Biochemist: The target is an archaeal protein containing a PadR transcription regulator N-terminal domain: MTEDPKKQFVQRISRSFLDILILRLIQAEPMWGYKIIKKTESLFEIKLRHGAIYPLLNTLEAEGYARSEKITKKGRIRKVYEITPKGIQLIDAYHEVLKEQLEKLDLQKEA

The starting design is a 70-residue minibinder: SEEEREFLEAILVFLRFAAPYIRASGDPELARQFLRVLRRFLELARRLGDEEAAREIERYLRIAERIASQ

Predicted starting complex, target first:
């Protein structure tokens, strides 16, 4: 059988949450793509396909939420990613939506 | 009930993606909100006998408790 529709849906929404996680990580400190991958795999207990992170980084940069600089270190060129003001606005919006959703799920009529 | 099981499954997707953000945020107030939600759905998972769901939620509880105590 082909792909399960539920699995396809989960994959689509997980990509959206991953870009928020990436932005939050680089908001704390600018970092290069490999470090972003390692932190995502190590700290957040999310198991993702190897190639999921770089397409998200490319999209985030193309849409203006992140920017990168090429830095030469030990003869190698590496891209360091940092958050932009537009990216910070997106994080703030997500934070507010998350609070609203948590309140909704918790809401047992405190009023 | 089957409706409750389907609801729990949908909620687990939400919790799974919320937990890493809350961990990265370090926001104690947000973590306390998360804890209240986690406790409700842990109770539901246990009532339904869904041991895997309960274990997953318990992991998120430990993370949120650490953040909330800061």
């Amino acid at each position: 059988m082909t792909e399960d529709p539920k699995k396809q849906f989960v994959q689509r929404i997980s990509r959206s949450f991953l870009d928020i996680l990436i932005l939050r990580l680089i908001q704390a400190e600018p970092m290069w793509g490999y470090k972003i991958i390692k932190k995502t795999e190590s700290l957040f207990e999310i198991k993702l396909r190897h190639g999921a992170i770089y397409p998200l980084l490319n999209t985030l940069e193309a849409e203006g939420y992140a920017r990168s600089e090429k830095i030469t270190k030990k003869g190698r060129i590496r891209k360091v990613y940092e958050i932009t003001p537009k990216g910070i606005q997106l994080i703030d919006a997500y934070h507010e939506v998350l609070k609203e959703q948590l309140e909704k799920l918790d809401l047992q009529k405190e009023a | 009930s089957e409706e409750e099981r389907e609801f729990l499954e949908a909620i687990l997707v939400f919790l799974r993606f919320a937990a890493p953000y809350i961990r990265a945020s370090g926001d104690p107030e947000l973590a306390r909100q998360f804890l209240r939600v986690l406790r409700r759905f842990l109770e539901l998972a246990r009532r339904l006998g869904d041991e895997e769901a309960a274990r997953e939620i318990e992991r998120y509880l430990r993370i949120a408790e650490r953040i909330a105590s800061q």

Where do they meet?

Structural biologist: Every structure and outcome here is computed from a model of the interface, not measured. Binder helix 1 lies against target F17, I20, L21, R24, L43, F44 and Y94. Together with helix 2, it also covers a hydrophobic stripe formed by target L98, L102 and L105. Target H95, D106 and E45 supply polar contacts.

Biochemist: Taking that design as the incumbent, what does Y21M+S25W+R59Y do?

Structural biologist: It underperforms in silico. In helix 1, binder W25 reaches target I91, Y94 and H95, but M21 loses tyrosine's hydrogen bond to target H95. In helix 3, Y59 trades the salt bridge with target E45 for a hydrogen bond. Those losses may outweigh the new packing.

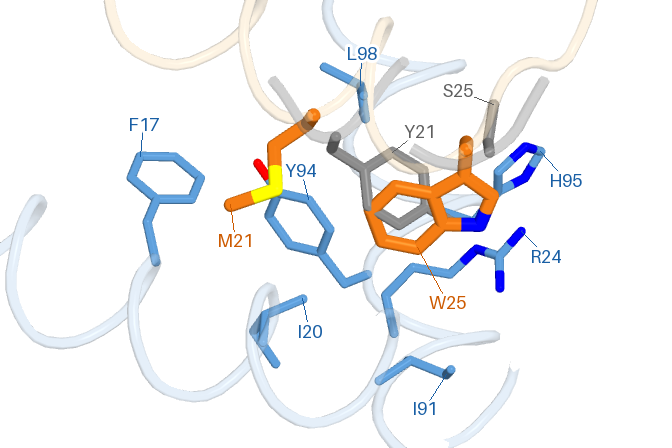
Y21M+S25W near target I91, Y94 and H95, with old side chains gray, new ones orange and target residues blue. Throughout, dashed lines are the polar contacts of just the one model drawn; the description keeps to bonds found in a majority of the models.

Biochemist: And Y21R+A24Y+Q33M?

Structural biologist: This mutant is predicted to diminish binding sharply. It has no reliable placement, so I can only suggest that arginine and a bulky tyrosine sit poorly beside the positively charged target R24.

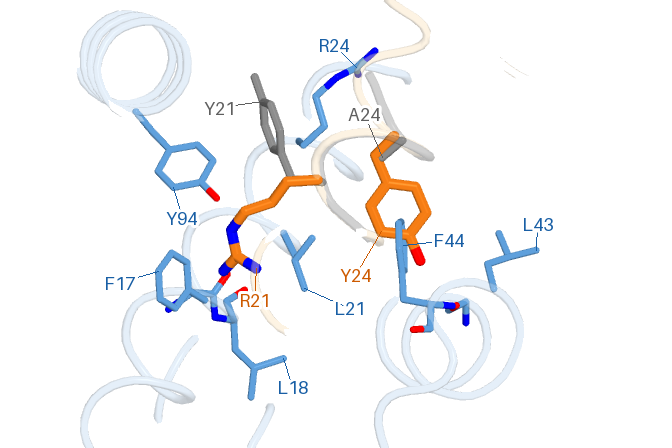
Y21R+A24Y laid onto the incumbent's pose, near target R24, L43 and Y94.

Biochemist: What about F34L+R40L, in helix 2?

Structural biologist: It underperforms badly in silico, with an uncertain pose. Binder F34 normally touches target L102, while R40 hydrogen-bonds to the backbone of target D106, which a leucine side chain cannot do.

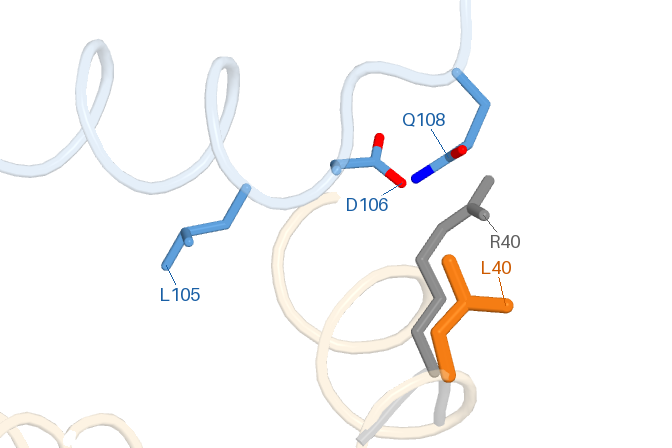
R40L overlaid on the incumbent's pose, beside target L105, D106 and Q108.

Biochemist: How does Y21F+R36G fare?

Structural biologist: Predicted binding diminishes greatly, and no dependable complex emerges. Phenylalanine lacks the hydroxyl for bonding to target H95. Glycine cannot form a salt bridge with target D106 and may also loosen helix 2.

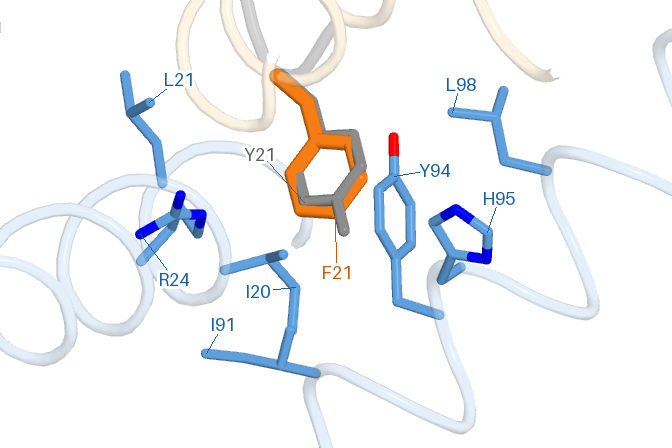
Y21F among target R24, Y94, H95 and L98.

Biochemist: And Y21W+Q33F?

Structural biologist: That pair underperforms severely in silico. Both swaps add bulk, one near target H95 and the other where binder Q33 bonds to the backbone of target K99. Without a trustworthy pose or separate swaps, I cannot blame either.

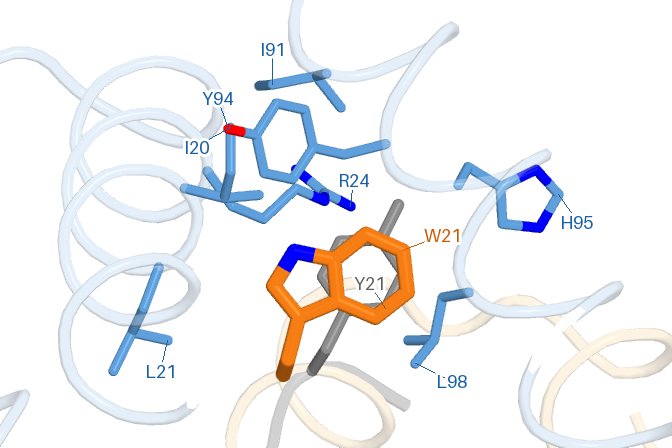
Y21W beside target I91, Y94 and H95.

Biochemist: What happens with F17R+D27H+Q33Y?

Structural biologist: It is predicted to diminish binding steeply, and its position is unresolved. It replaces a ring resting on target I13, S14 and F17, plus the hydrogen-bond partners of target H95 and K99, so several contacts are at risk.

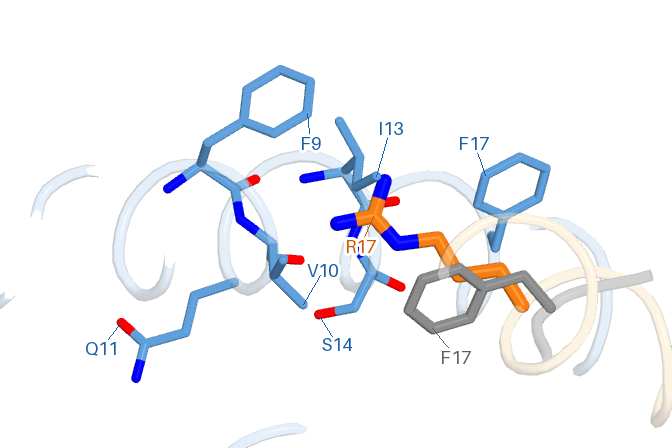
F17R superposed on the incumbent's pose, near target I13, S14 and F17.

Biochemist: And F14Y+L30E?

Structural biologist: In silico it underperforms by a wide margin, finding no convincing pose. Binder F14 and L30 both cover target L98 and L102, where burying a hydroxyl or a charge is probably costly.

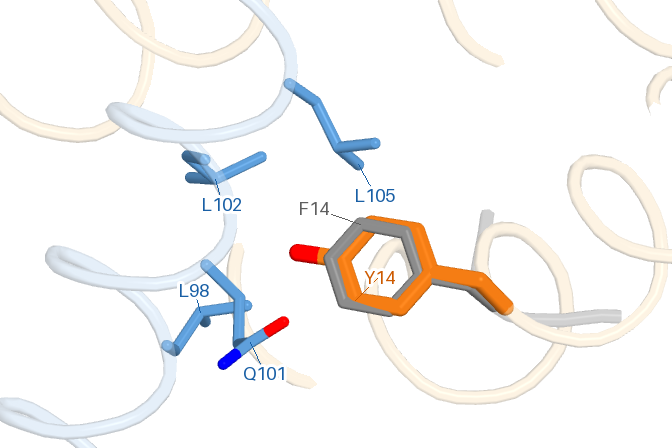
F14Y placed on the incumbent's pose, against target L98, Q101, L102 and L105.

Biochemist: What of F34S+R59F?

Structural biologist: It also underperforms heavily in silico, with no reliable geometry. Serine removes hydrophobic surface beside target L102, and phenylalanine cannot pair with the charge of target E45. Either could matter.

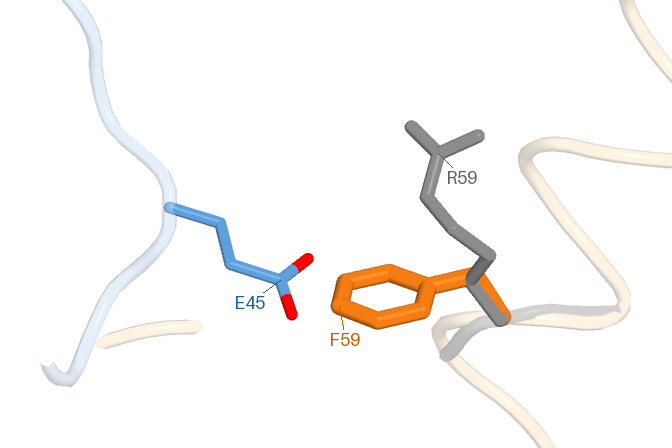
R59F laid onto the incumbent's pose, beside target E45.

Biochemist: How about F14L+P20I?

Structural biologist: This one is predicted to diminish binding. Binder I20 touches target F17 and F44, where proline meets target L21 and F44. Binder L14, however, loses the ring's hold on target L98, Q101, L102 and L105, which seems the likelier cause.

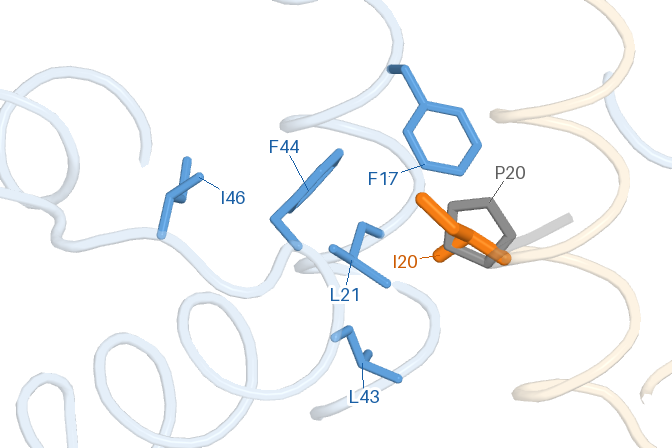
P20I near target F17, L21 and F44.

Biochemist: And F7Y+R40K?

Structural biologist: It outperforms the starting design in silico and becomes the incumbent. Binder F7 has no stable partner, whereas Y7 hydrogen-bonds to target Q108 and touches target A111. Binder K40 extends arginine's backbone bonding from target D106 to L105 and Q108 as well. Lysine plausibly suits the exposed carbonyls at this helix end, though either swap could supply the gain.

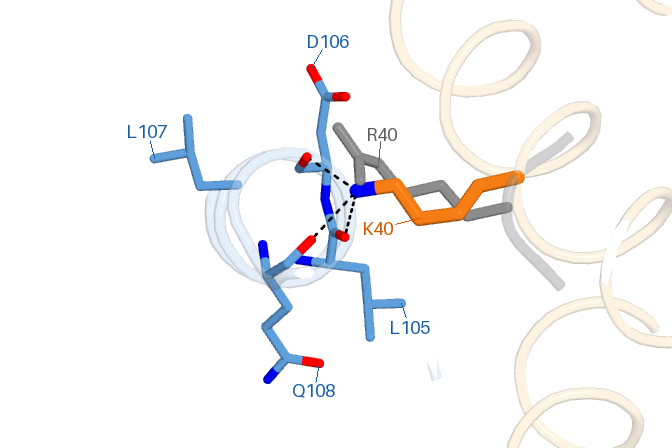
R40K beside target L105, D106 and Q108.

Biochemist: From there, what does F17E+P20I+A24V do?

Structural biologist: It is predicted to boost binding, so all three swaps carry forward. Binder E17 keeps only target F17 among the ring's partners, but binder I20 adds that same residue to proline's contacts with target L21, L43 and F44. Binder V24 trades a backbone hydrogen bond for packing against target R24 and L43. Elsewhere, binder R16 bonds to the backbone of target F44, and the salt bridge to target E45 disappears. Branched side chains may fill this hydrophobic patch better.

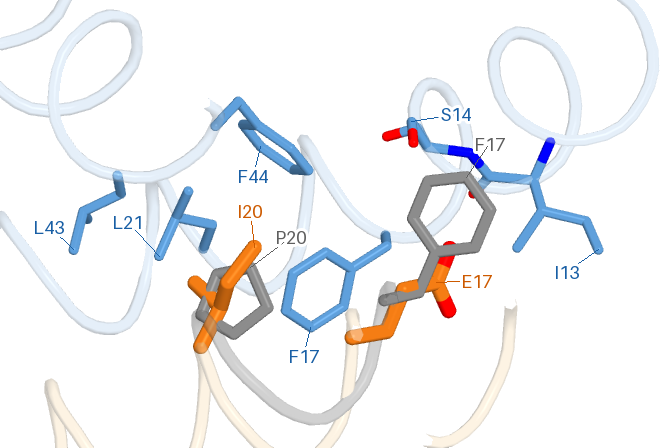
F17E+P20I near target F17, L21, L43 and F44.

Biochemist: And E17N+I20P?

Structural biologist: It underperforms the new incumbent in silico. Binder N17 gains a hydrogen bond to target S14, but proline loses target F17, and binder R16 loses its backbone bond. That fits a preference for isoleucine without isolating it.

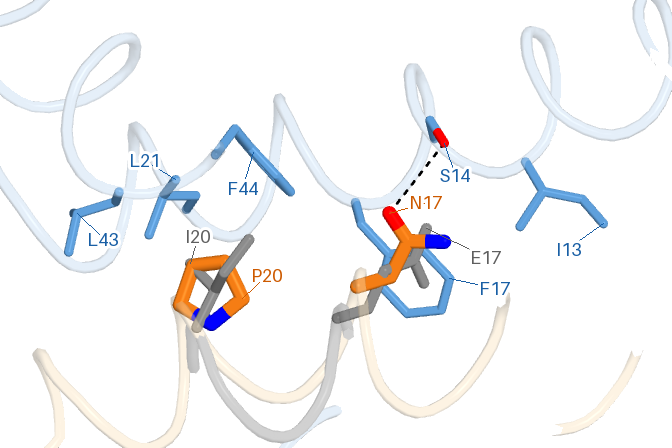
E17N+I20P beside target S14, F17 and F44.

Biochemist: What about R16Q+I20V+Y21Q?

Structural biologist: Modelled binding diminishes sharply. Binder Q16 lets go of target F44, and the shorter V20 misses target L43 and F44. Binder Q21 bonds to target R24 but gives up target H95 and L98. Helix 1 appears to lose much of its grip.

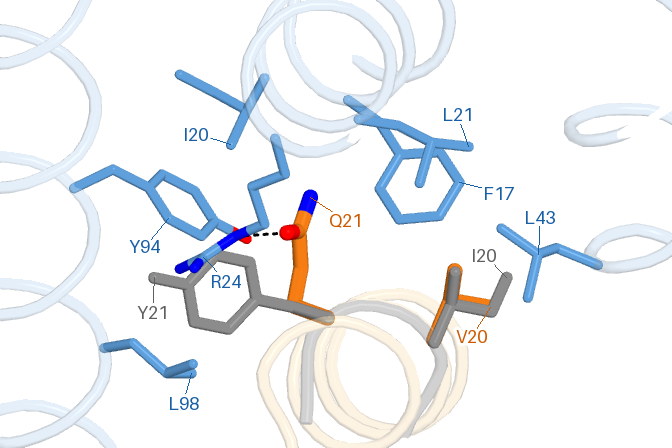
I20V+Y21Q near target F17, R24, L43 and L98.

Biochemist: And V24L+F34Y?

Structural biologist: It roughly ties in silico, so the incumbent stays. Binder L24 still touches target R24 and L43, and Y34 still meets target L102. A regained backbone bond to target R24 may offset losses elsewhere, including binder R16's hydrogen bond.

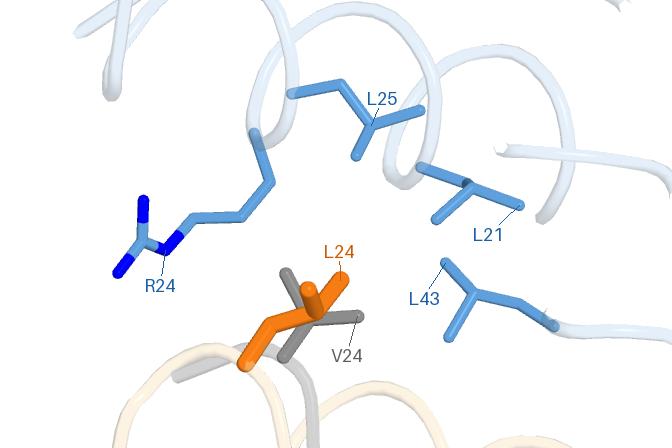
V24L beside target L21, R24 and L43.

Biochemist: How does F14V+L30Q+V37F do?

Structural biologist: It underperforms drastically in silico and cannot be placed with confidence. All three original side chains touch target L102, so shrinking one, making another polar and enlarging the third probably spoils the fit along that stripe.

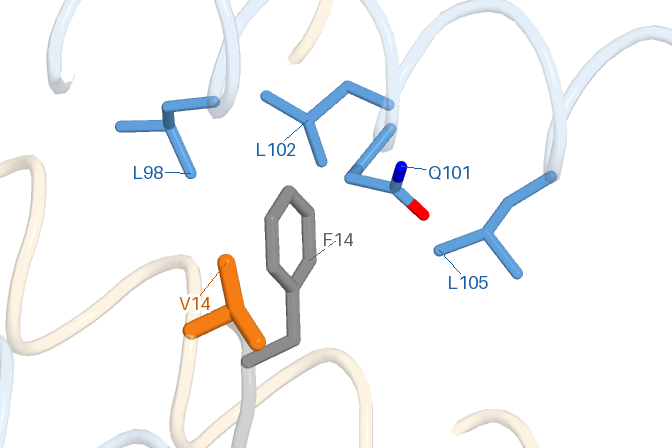
F14V overlaid on the incumbent's pose, near target L98, L102 and L105.

Biochemist: And Y21W+F34A?

Structural biologist: This mutant outperforms in silico and takes over as incumbent. Binder W21 keeps the hydrogen bond to target H95 and reaches target I91, while leaving target F17. Its indole offers a broader ring that still carries a donor. Binder A34 retains target L102, and L30 regains target L98. Since Y21W+Q33F fares so poorly, tryptophan's result seems to depend on the accompanying swaps.

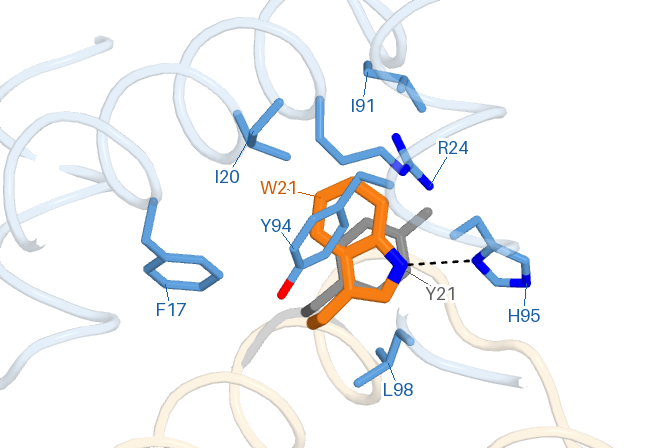
Y21W among target I20, R24, I91, Y94 and H95.

Biochemist: What does I20F+A34L+F41R give?

Structural biologist: It is predicted to diminish binding greatly. Binder F20 keeps only target F44, and binder R23 and V24 lose target L43, suggesting that the ring is too bulky. Binder L34 still touches target L102. Binder R41 stays on target L105, adding a backbone bond there and a salt bridge to target E110, without rescuing the mutant.

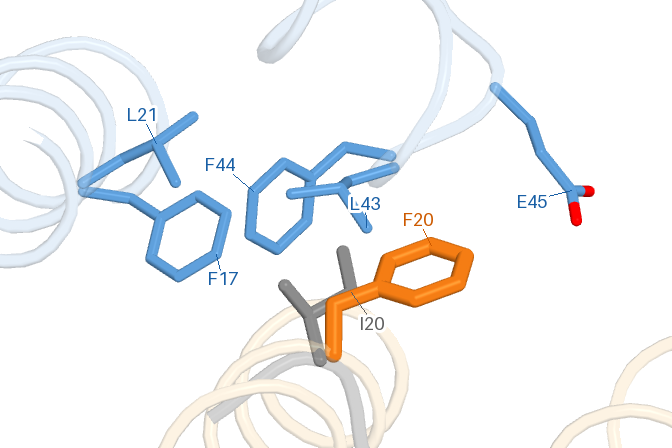
I20F near target F17, L21, L43 and F44.

Biochemist: And R23L+E43K?

Structural biologist: Predicted binding is about unchanged, and neither swap is kept. Binder L23 rests on target L43 as arginine does, so that contact apparently needs no charge. Binder position 43 goes from having no lasting partner to just grazing target E110.

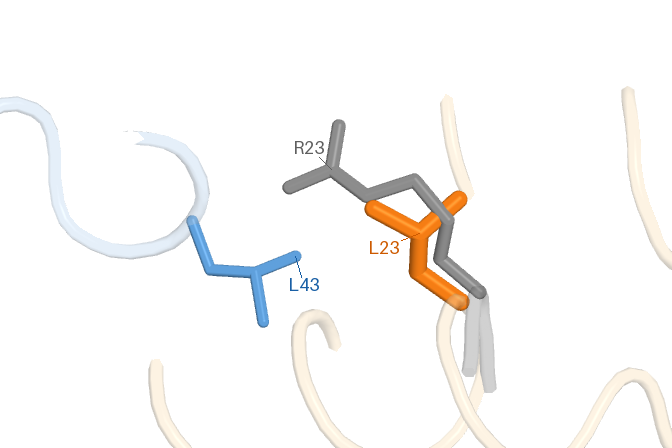
R23L beside target L43.

Biochemist: Which design comes out best overall?

Structural biologist: The one carrying F7Y+F17E+P20I+Y21W+A24V+F34A+R40K, which far outperforms the start in silico and has a confidently predicted interface: SEEEREYLEAILVFLREAAIWIRVSGDPELARQALRVLRKFLELARRLGDEEAAREIERYLRIAERIASQ

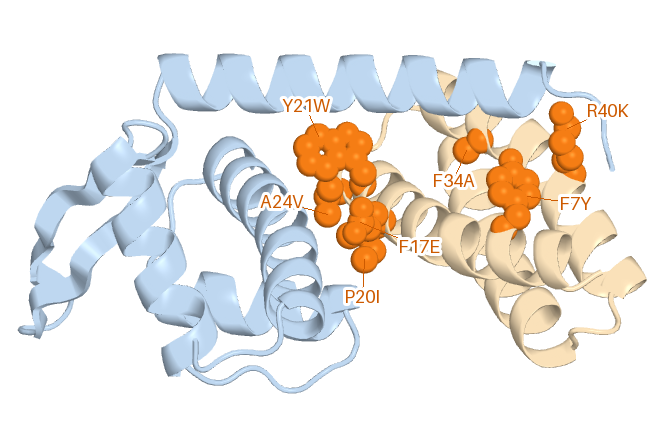
The final complex, with the target pale blue, the binder pale orange and side chains that differ from the start as orange spheres.

Biochemist: So what does this target want from a binder?

Structural biologist: The swaps come in groups, so individual roles are inferred. The predictions favor hydrophobic cover over target L98, L102 and L105, supplied by binder I11, F14, L30, V37 and F41, while position 34 can be as small as alanine. They favor isoleucine at binder 20 and valine or leucine at 24 for the patch around target L43, and an aromatic hydrogen-bond donor at binder 21 for target H95. At the edges, they favor polar partners: binder Y7 and K40 around target Q108, binder R36 for target D106, and binder R16 for the backbone of target F44.

They disfavor mutants that replace binder F14, make 30 polar, put a ring at 20, or strip 21 of its ring or donor. In these models, new polar contacts generally do not make up for lost packing at the center of the site.